Redesigning a minibinder against an Aliarcobacter acyltransferase

The target was an acyltransferase from Aliarcobacter: MNGREEVYIRIGENSSIVIDGDFVLGNGTKIFLENNANLYIGGKKNESLSGITKNTTIMVKKQLHIGYDAVISWDVFITDCDWHKIEGQSSQEDIFIGNHVWITSGVKILKGSYIGDNCILGTNSIINSKINFENSLIAGNPAKVVKSNIFWSRDL

The starting minibinder was: SDDADDLIQLIIFDFAGLPPERIDEQLEIIRRLAERINGEYRIASVERLSPDTNRFRVTMVRKDDQ

Computed backbone of the complex, before any changes:
Amino acid sequence: MNGREEVYIRIGENSSIVIDGDFVLGNGTKIFLENNANLYIGGKKNESLSGITKNTTIMVKKQLHIGYDAVISWDVFITDCDWHKIEGQSSQEDIFIGNHVWITSGVKILKGSYIGDNCILGTNSIINSKINFENSLIAGNPAKVVKSNIFWSRDL
Amino acid sequence: SDDADDLIQLIIFDFAGLPPERIDEQLEIIRRLAERINGEYRIASVERLSPDTNRFRVTMVRKDDQ
């Protein structure tokens, strides 16, 4: 009976959420925008439903960009910040996720990640770097390109 | 679906950055975001959870359900 798990959206001061198309937030999804944080989710009205199936946490300290036609499964974690001090390192770095990216279950996308268009992020992978490739299966901990020239669709 | 949990979705909006007296701004943000979230659902009610918090429960019901 998980249908009653609430979606939770915390909106900090001077923060913004912009969703340009339709975007599903499935049950149990939590979004936390800190003060001065920006979340952008691309989309086109009435084209494809993109969204999060369920039970996913997004924590934005500064900047998160998700392109249109994103498909996010469940138990995903996305944050642009370490949330603890690490001496000698920036605790936050922007995240950019391209268009038509399939983020499968258990994936973690951490500060400074960059994912190109049309990629699939394999189950339980950890992305923490710029993976400047398109049309690729990206998997592992740390994640890397496992297969190139892939194409996926919502038909299933 | 035949399951009752497909009929209703609950969304909590927590406006940590806005003063409680700015309820019109908070309601407009809720209205705008809810229109984008789960396009198969509509707003049935908006309920402030307590006078001491800037938290709202938004009850969404599936469109075209009888």
């Amino acid at each position: 009976m998980n249908g009653r798990e609430e979606v939770y959206i915390r909106i900090g001061e001077n923060s913004s959420i912009v969703i340009d198309g339709d975007f599903v937030l499935g049950n149990g999804t939590k979004i936390f925008l800190e003060n001065n944080a920006n979340l952008y989710i691309g989309g086109k009205k009435n084209e494809s439903l993109s969204g999060i199936t369920k039970n996913t946490t997004i924590m934005v300290k500064k900047q998160l960009h998700i392109g249109y036609d994103a498909v996010i499964s469940w138990d995903v974690f996305i944050t642009d910040c370490d949330w603890h001090k690490i001496e000698g390192q920036s605790s936050q770095e922007d995240i950019f996720i391209g268009n038509h990216v399939w983020i499968t279950s258990g994936v973690k996308i951490l500060k400074g990640s960059y994912i190109g268009d049309n990629c699939i992020l394999g189950t339980n992978s950890i992305i923490n770097s710029k993976i400047n490739f398109e049309n690729s299966l990206i998997a592992g901990n740390p994640a890397k390109v496992v297969k190139s020239n892939i194409f996926w669709s919502r038909d299933l | 679906s035949d399951d009752a949990d497909d009929l209703i979705q609950l969304i909590i909006f927590d406006f940590a950055g806005l003063p409680p007296e700015r309820i019109d701004e908070q309601l407009e943000i809720i209205r705008r975001l809810a229109e984008r979230i789960n396009g198969e659902y509509r707003i049935a009610s908006v309920e402030r959870l307590s006078p001491d918090t800037n938290r709202f429960r938004v009850t969404m019901v599936r469109k075209d359900d009888q």

All structures and outcomes described here were computed, and none was measured in a lab.

The first variant, Phe15Tyr/Ile37Tyr, changed two binder loop residues that lay against the target's Ile11 and Leu25, respectively. It was a far poorer predicted binder than the parent sequence, and could not be placed reliably on the target. Polar hydroxyls and extra bulk probably suited these greasy contacts badly, though either swap could have been responsible.

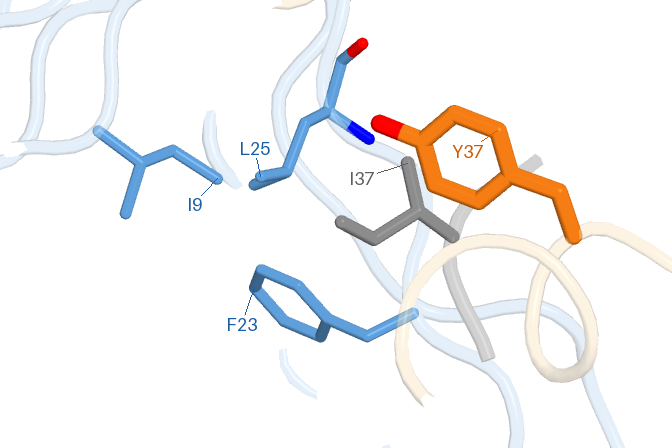
Ile37Tyr is overlaid on the parent's pose near target Ile9, Phe23 and Leu25, with the old side chain gray, the new one orange and target residues blue. Dashes in these pictures mark polar contacts in a single prediction; some don't hold up in repeat predictions, and the text doesn't count them.

In Leu10Ile/Thr53Gly, the leucine on the binder's first strand had touched target Glu6 and paired backbones with target Val7, while the loop threonine had no lasting contact. The modelled interaction got stronger, and this became the parent sequence. Ile10 kept the same partners, although binder Arg57 lost its salt bridge to target Glu6. Isoleucine's branched side chain favors strands and may have steadied the pairing, but neither swap was tested alone.

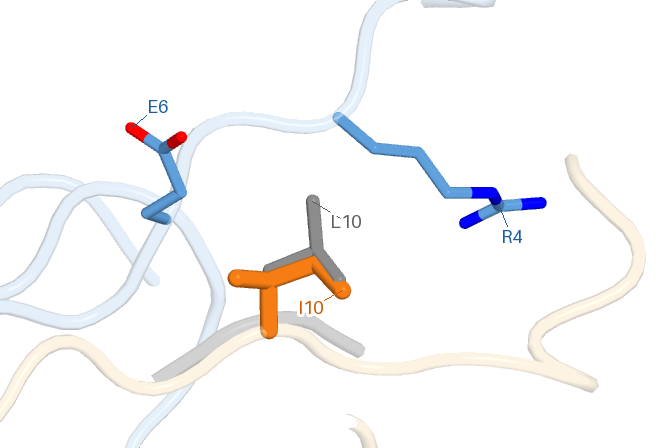
Leu10Ile is shown beside target Arg4 and Glu6.

Next came Ile12Tyr/Leu33Ile. Binder Ile12, on the first strand, rested against target Glu6 and Tyr8 and paired backbones with Val7 and Ile9; binder Leu33, on the second helix, met target Ile17. Predicted binding weakened. Both new residues kept those partners, so the contacts did not explain the decline.

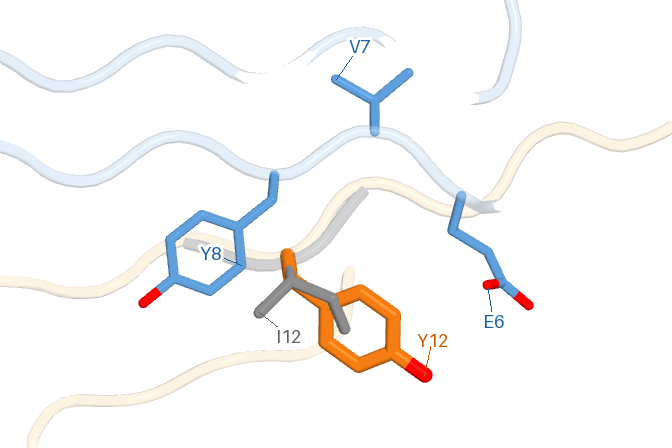
Ile12Tyr appears with target Glu6, Val7 and Tyr8.

Asp14Leu/Arg36Tyr/Ile37Trp spanned a strand, a helix and a loop. Binder Asp14 had hydrogen-bonded to target Tyr8, touched Arg10 and paired backbones with Ile9 and Ile11. Binder Arg36 lay against target Ile19 and paired with Phe23, while binder Ile37 covered target Leu25. The modelled interaction became much weaker, with no dependable arrangement of the two chains. Lost polar bonding or crowding by the large rings could have been the cause.

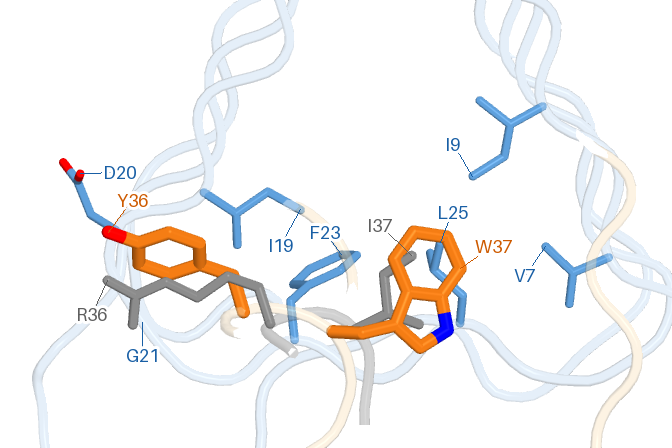
Arg36Tyr and Ile37Trp are drawn among target residues including Ile9, Ile19, Phe23 and Leu25.

Phe13Leu/Ala16Gly altered a strand residue resting on target Ile9 and a loop residue that touched target Arg10 and paired backbones with Ile11. The result was a much poorer predicted binder. Leu13 still reached target Ile9, but binder Ile11 no longer did, and Gly16 only grazed the alanine's partners. New contacts from binder Ile37 and Asn38 did not compensate. A smaller side chain and a floppier loop may together have loosened the strand.

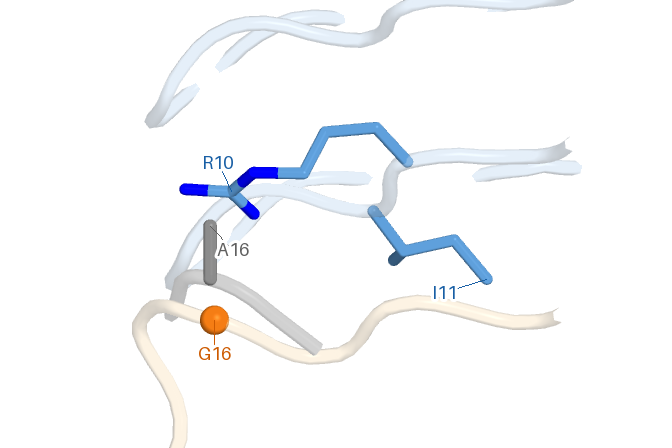
Ala16Gly is shown next to target Arg10 and Ile11.

Asp14Pro/Asn38Ser replaced the strand aspartate paired with target Ile9 and Ile11, plus a loop asparagine that, in this parent, only brushed target Phe23, Val24 and Leu25. Predicted binding fell sharply, and no trustworthy complex emerged. Proline lacks the backbone hydrogen that strand pairing uses, making it a plausible culprit, although the serine may have contributed.

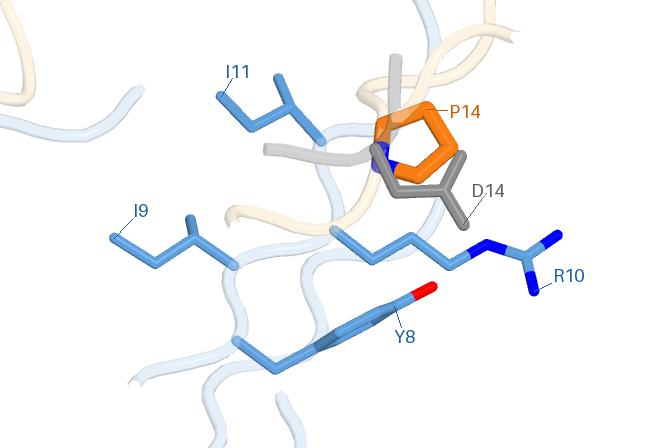
Asp14Pro is overlaid on the parent's pose beside target Tyr8, Ile9, Arg10 and Ile11.

Ala16Pro/Leu18Gln changed the loop after the first strand, where the alanine contacted target Arg10 and Ile11 and the leucine had no regular partner. This was a better predicted binder, and both swaps were carried forward. Pro16 stayed against target Arg10 but gave up the backbone bond to target Ile11, whose backbone now bonded to Gln18. Proline may have stiffened the loop while glutamine replaced the missing bond.

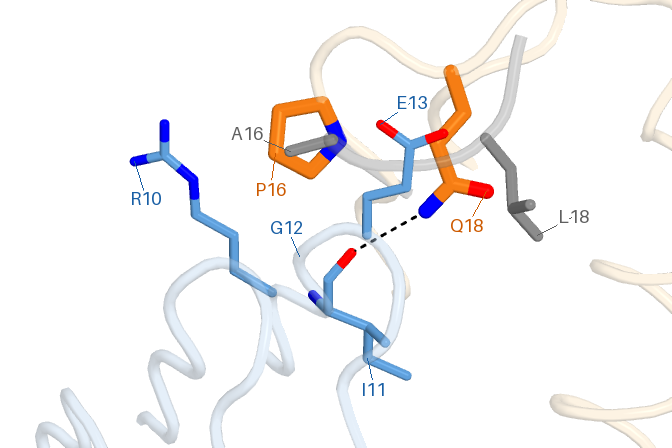
Ala16Pro and Leu18Gln appear with target Arg10, Ile11, Gly12 and Glu13.

In Asp6Phe/Arg36Ser, the aspartate on the first helix had skimmed target Arg4, and the arginine had engaged target Ile19 and Phe23. The modelled interaction got weaker. Phe6 remained marginal, while Ser36 kept the arginine's contacts and added a hydrogen bond to the backbone of target Ile19. Serine may have covered that hydrophobic residue less fully than a long arginine, or the exposed phenylalanine may have carried a cost.

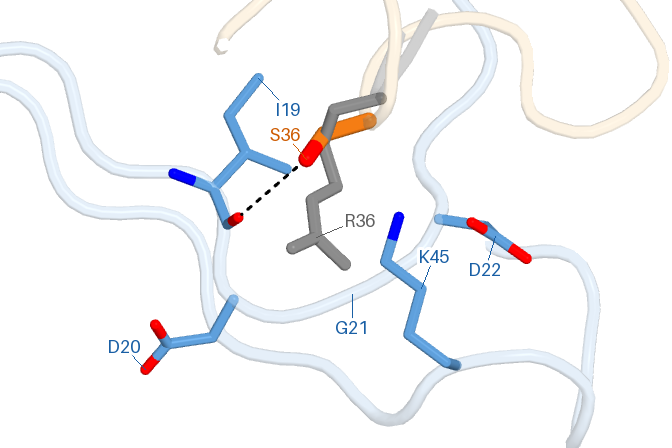
Arg36Ser is shown with target Ile19, Asp20, Gly21, Asp22 and Lys45.

Ala4Leu/Ile12Tyr/Gly39Pro revisited the strand position over target Glu6 and Tyr8, adding swaps at a helix alanine and a loop glycine that lacked steady contacts. Predicted binding was about the same, so the parent sequence stayed. Tyr12 preserved the strand contacts and Pro39 reached target Asp22, Val24 and Leu49, but binder Gln18 lost its bond to target Ile11. Gains and losses may have cancelled.

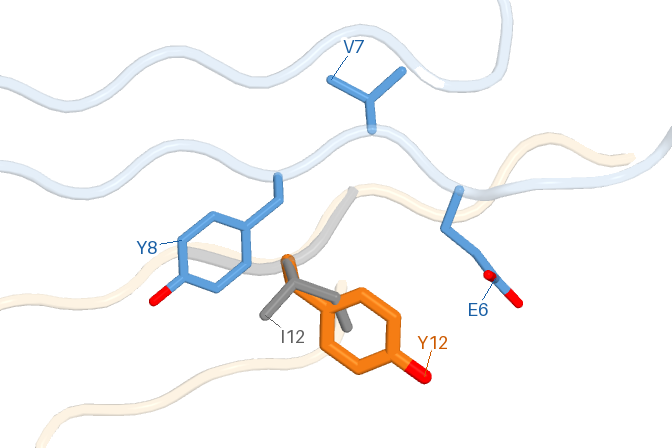
Ile12Tyr is drawn against target Glu6, Val7 and Tyr8.

Ile12Tyr/Glu35Lys/Gly39Pro combined the same strand and loop swaps with a charge reversal on the second helix, where Glu35 had no stable target contact. The modelled interaction strengthened, making this the new parent sequence. Tyr12 held the strand contacts, Pro39 met target Asp22 and Leu49, and the Gln18 bond again disappeared. Binder Asp14 and Arg36 formed salt bridges with target Arg10 and Asp22, respectively, and binder Ile37 reached target Ile19. Lys35 had no steady partner, but comparison with the previous variant suggested an indirect benefit, perhaps a more suitable charge near target Asp22. That variant also differed at position 4, so the comparison was imperfect.

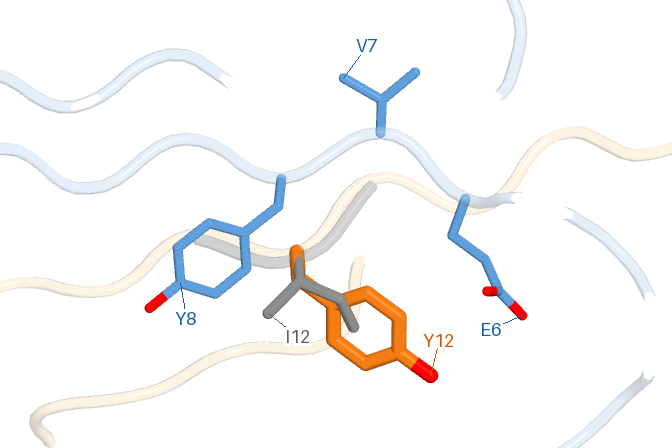
Ile12Tyr sits alongside target Glu6, Val7 and Tyr8.

Ala4Leu/Asp65Ala changed residues near the binder's two ends, neither in sustained contact with the target. Predicted binding hardly moved, and the swaps were not kept. The new side chains also found no partners, which probably explained the indifference. The salt bridge from binder Asp14 to target Arg10 vanished without evident cost.

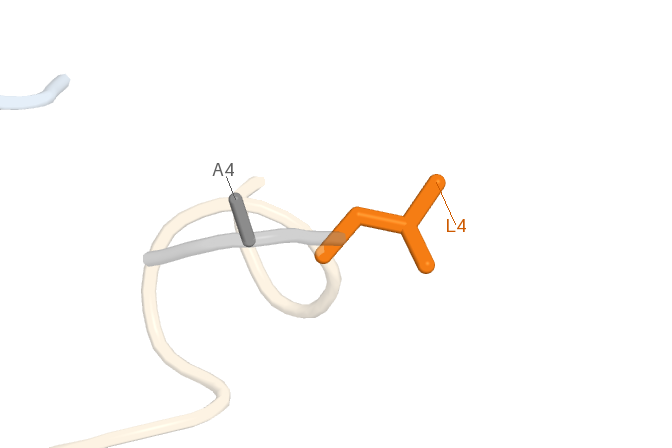
Ala4Leu is shown with no target residue near enough to draw.

In Leu33Phe/Asn38His, the helix leucine had rested on target Ile17, and the loop asparagine by now hydrogen-bonded to the backbones of target Phe23 and Leu25. The variant was a poorer predicted binder. Phe33 touched both target Ile17 and Ile19, but His38 made only glancing contact with target Leu25. Binder Ile37 gained a backbone bond to that leucine yet lost target Ile19, and binder Ile11 lost target Ile9. The rings may have displaced their neighbors, and histidine did not reproduce the asparagine's bonds.

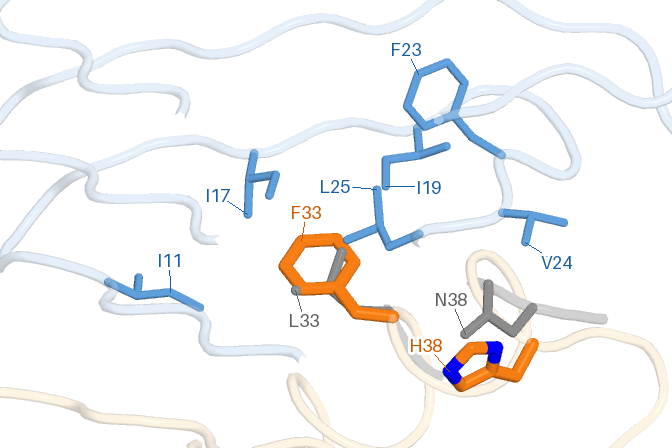
Leu33Phe and Asn38His appear among target residues including Ile17, Ile19, Phe23 and Leu25.

Phe15Lys/Ile37Ser put polar side chains at loop positions that had covered target Ile11 and target Ile19 and Leu25, respectively. The modelled interaction got far weaker. The binder shifted: Lys15 lay against target Glu13, Ser37 retained only target Leu25, and binder Tyr12 lost its hold on target Glu6 and Val7. Both original residues plausibly served as hydrophobic anchors, though their separate roles were not resolved.

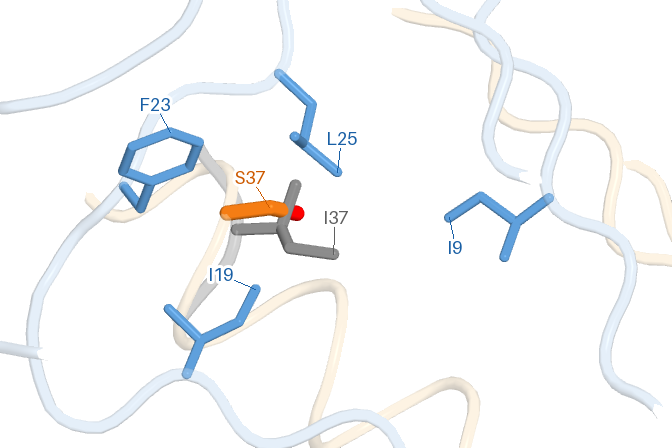
Ile37Ser is shown near target Ile9, Ile19, Phe23 and Leu25.

Gln9Lys/Asp52Asn replaced a first-strand glutamine bonded to the backbone of target Leu25 and a loop aspartate with no steady partner. Predicted binding was essentially unchanged, and the parent sequence stood. Lys9 merely brushed target Asn27, and Asn52 stayed uninvolved. Binder Arg36 picked up target Gly21 while binder Asp14 lost its salt bridge. The glutamine's bond appeared dispensable.

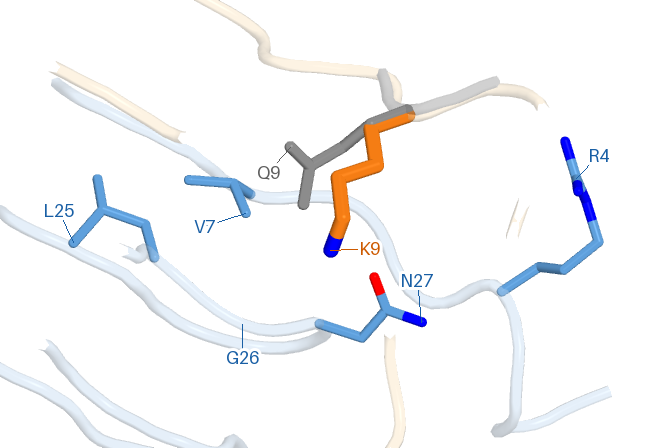
Gln9Lys is drawn with target Arg4, Val7, Leu25, Gly26 and Asn27.

Ala4Leu/Gln9Lys/Asp65Ala joined three earlier swaps, at sites where only the glutamine had held the target, at Leu25. It came out level with the parent sequence as a predicted binder and was set aside. Lys9 hydrogen-bonded to target Asn27, perhaps an even trade of polar partners, while the other two stayed off the interface. Binder Arg36 and Asp14 changed as in the previous variant.

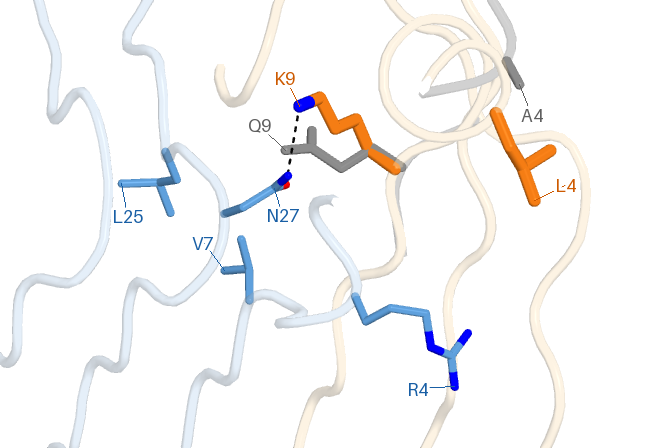
Gln9Lys and Ala4Leu appear with target Arg4, Val7, Leu25 and Asn27.

Ala4Leu/Gln9Lys again replaced the uninvolved helix alanine and the glutamine bonded to target Leu25, this time leaving binder Asp65 intact. The modelled interaction was about as strong as the parent's, and neither swap was retained. Leu4 found no partner and Lys9 skimmed target Arg4 and Asn27. Binder Asp5 gained a salt bridge to target Arg4, and binder Arg36 touched target Gly21. Such contacts may have been too exposed to water to add much.

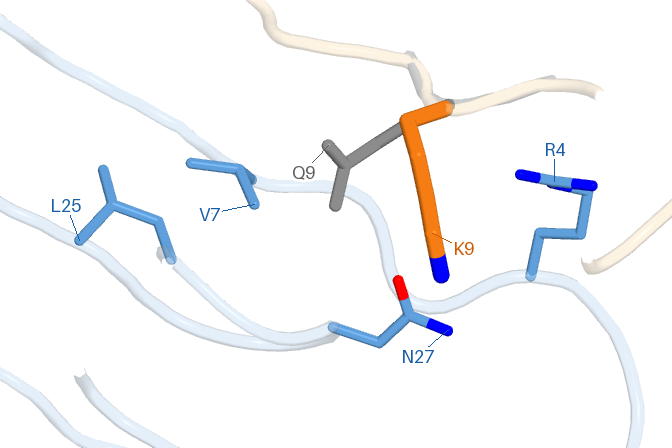
Gln9Lys is shown beside target Arg4, Val7, Leu25 and Asn27.

The best design overall carried Leu10Ile/Ile12Tyr/Ala16Pro/Leu18Gln/Glu35Lys/Gly39Pro/Thr53Gly. It was a far better predicted binder than the start, with a confidently modelled interface.

Its sequence was: SDDADDLIQIIYFDFPGQPPERIDEQLEIIRRLAKRINPEYRIASVERLSPDGNRFRVTMVRKDDQ

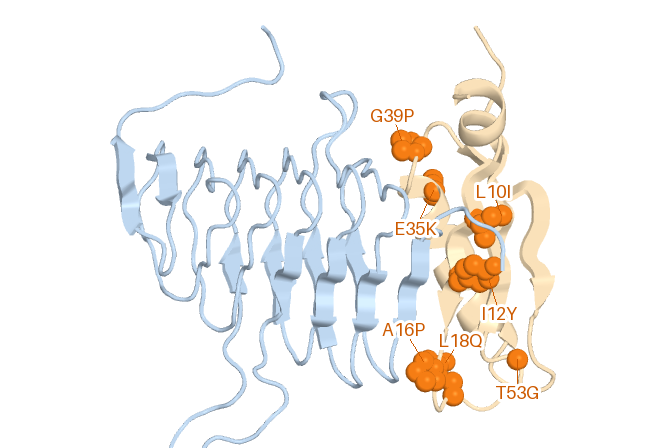
The final complex is shown with the target pale blue, the binder pale orange and side chains that differ from the start as orange spheres.

The predictions favored a binder whose strand at positions 10 to 14 paired with the target's backbone from Val7 to Ile11. Hydrophobic binder residues Ile11, Phe13, Phe15, Leu33 and Ile37 covered the target's Val7, Ile9, Ile11, Ile17, Ile19 and Leu25. Around them, the favored design placed an acid at 14 opposite target Arg10, a long basic side chain at 36 opposite target Asp22, and an asparagine at 38 to bond with the target's backbone. Binder Ile10, Tyr12, Gln18, Lys35 and the loop prolines at 16 and 39 were favored as parts of combinations.

The predictions argued against variants with proline inside the paired strand, a smaller residue at 13 alongside glycine at 16, polar or bulkier residues at 15 and 37, or replacements at 14, 33, 36 and 38, although all of these came with other swaps. The swaps tried at binder positions 4, 9, 52 and 65 made little predicted difference, so the features to protect were the paired strand and the hydrophobic side chains beside it.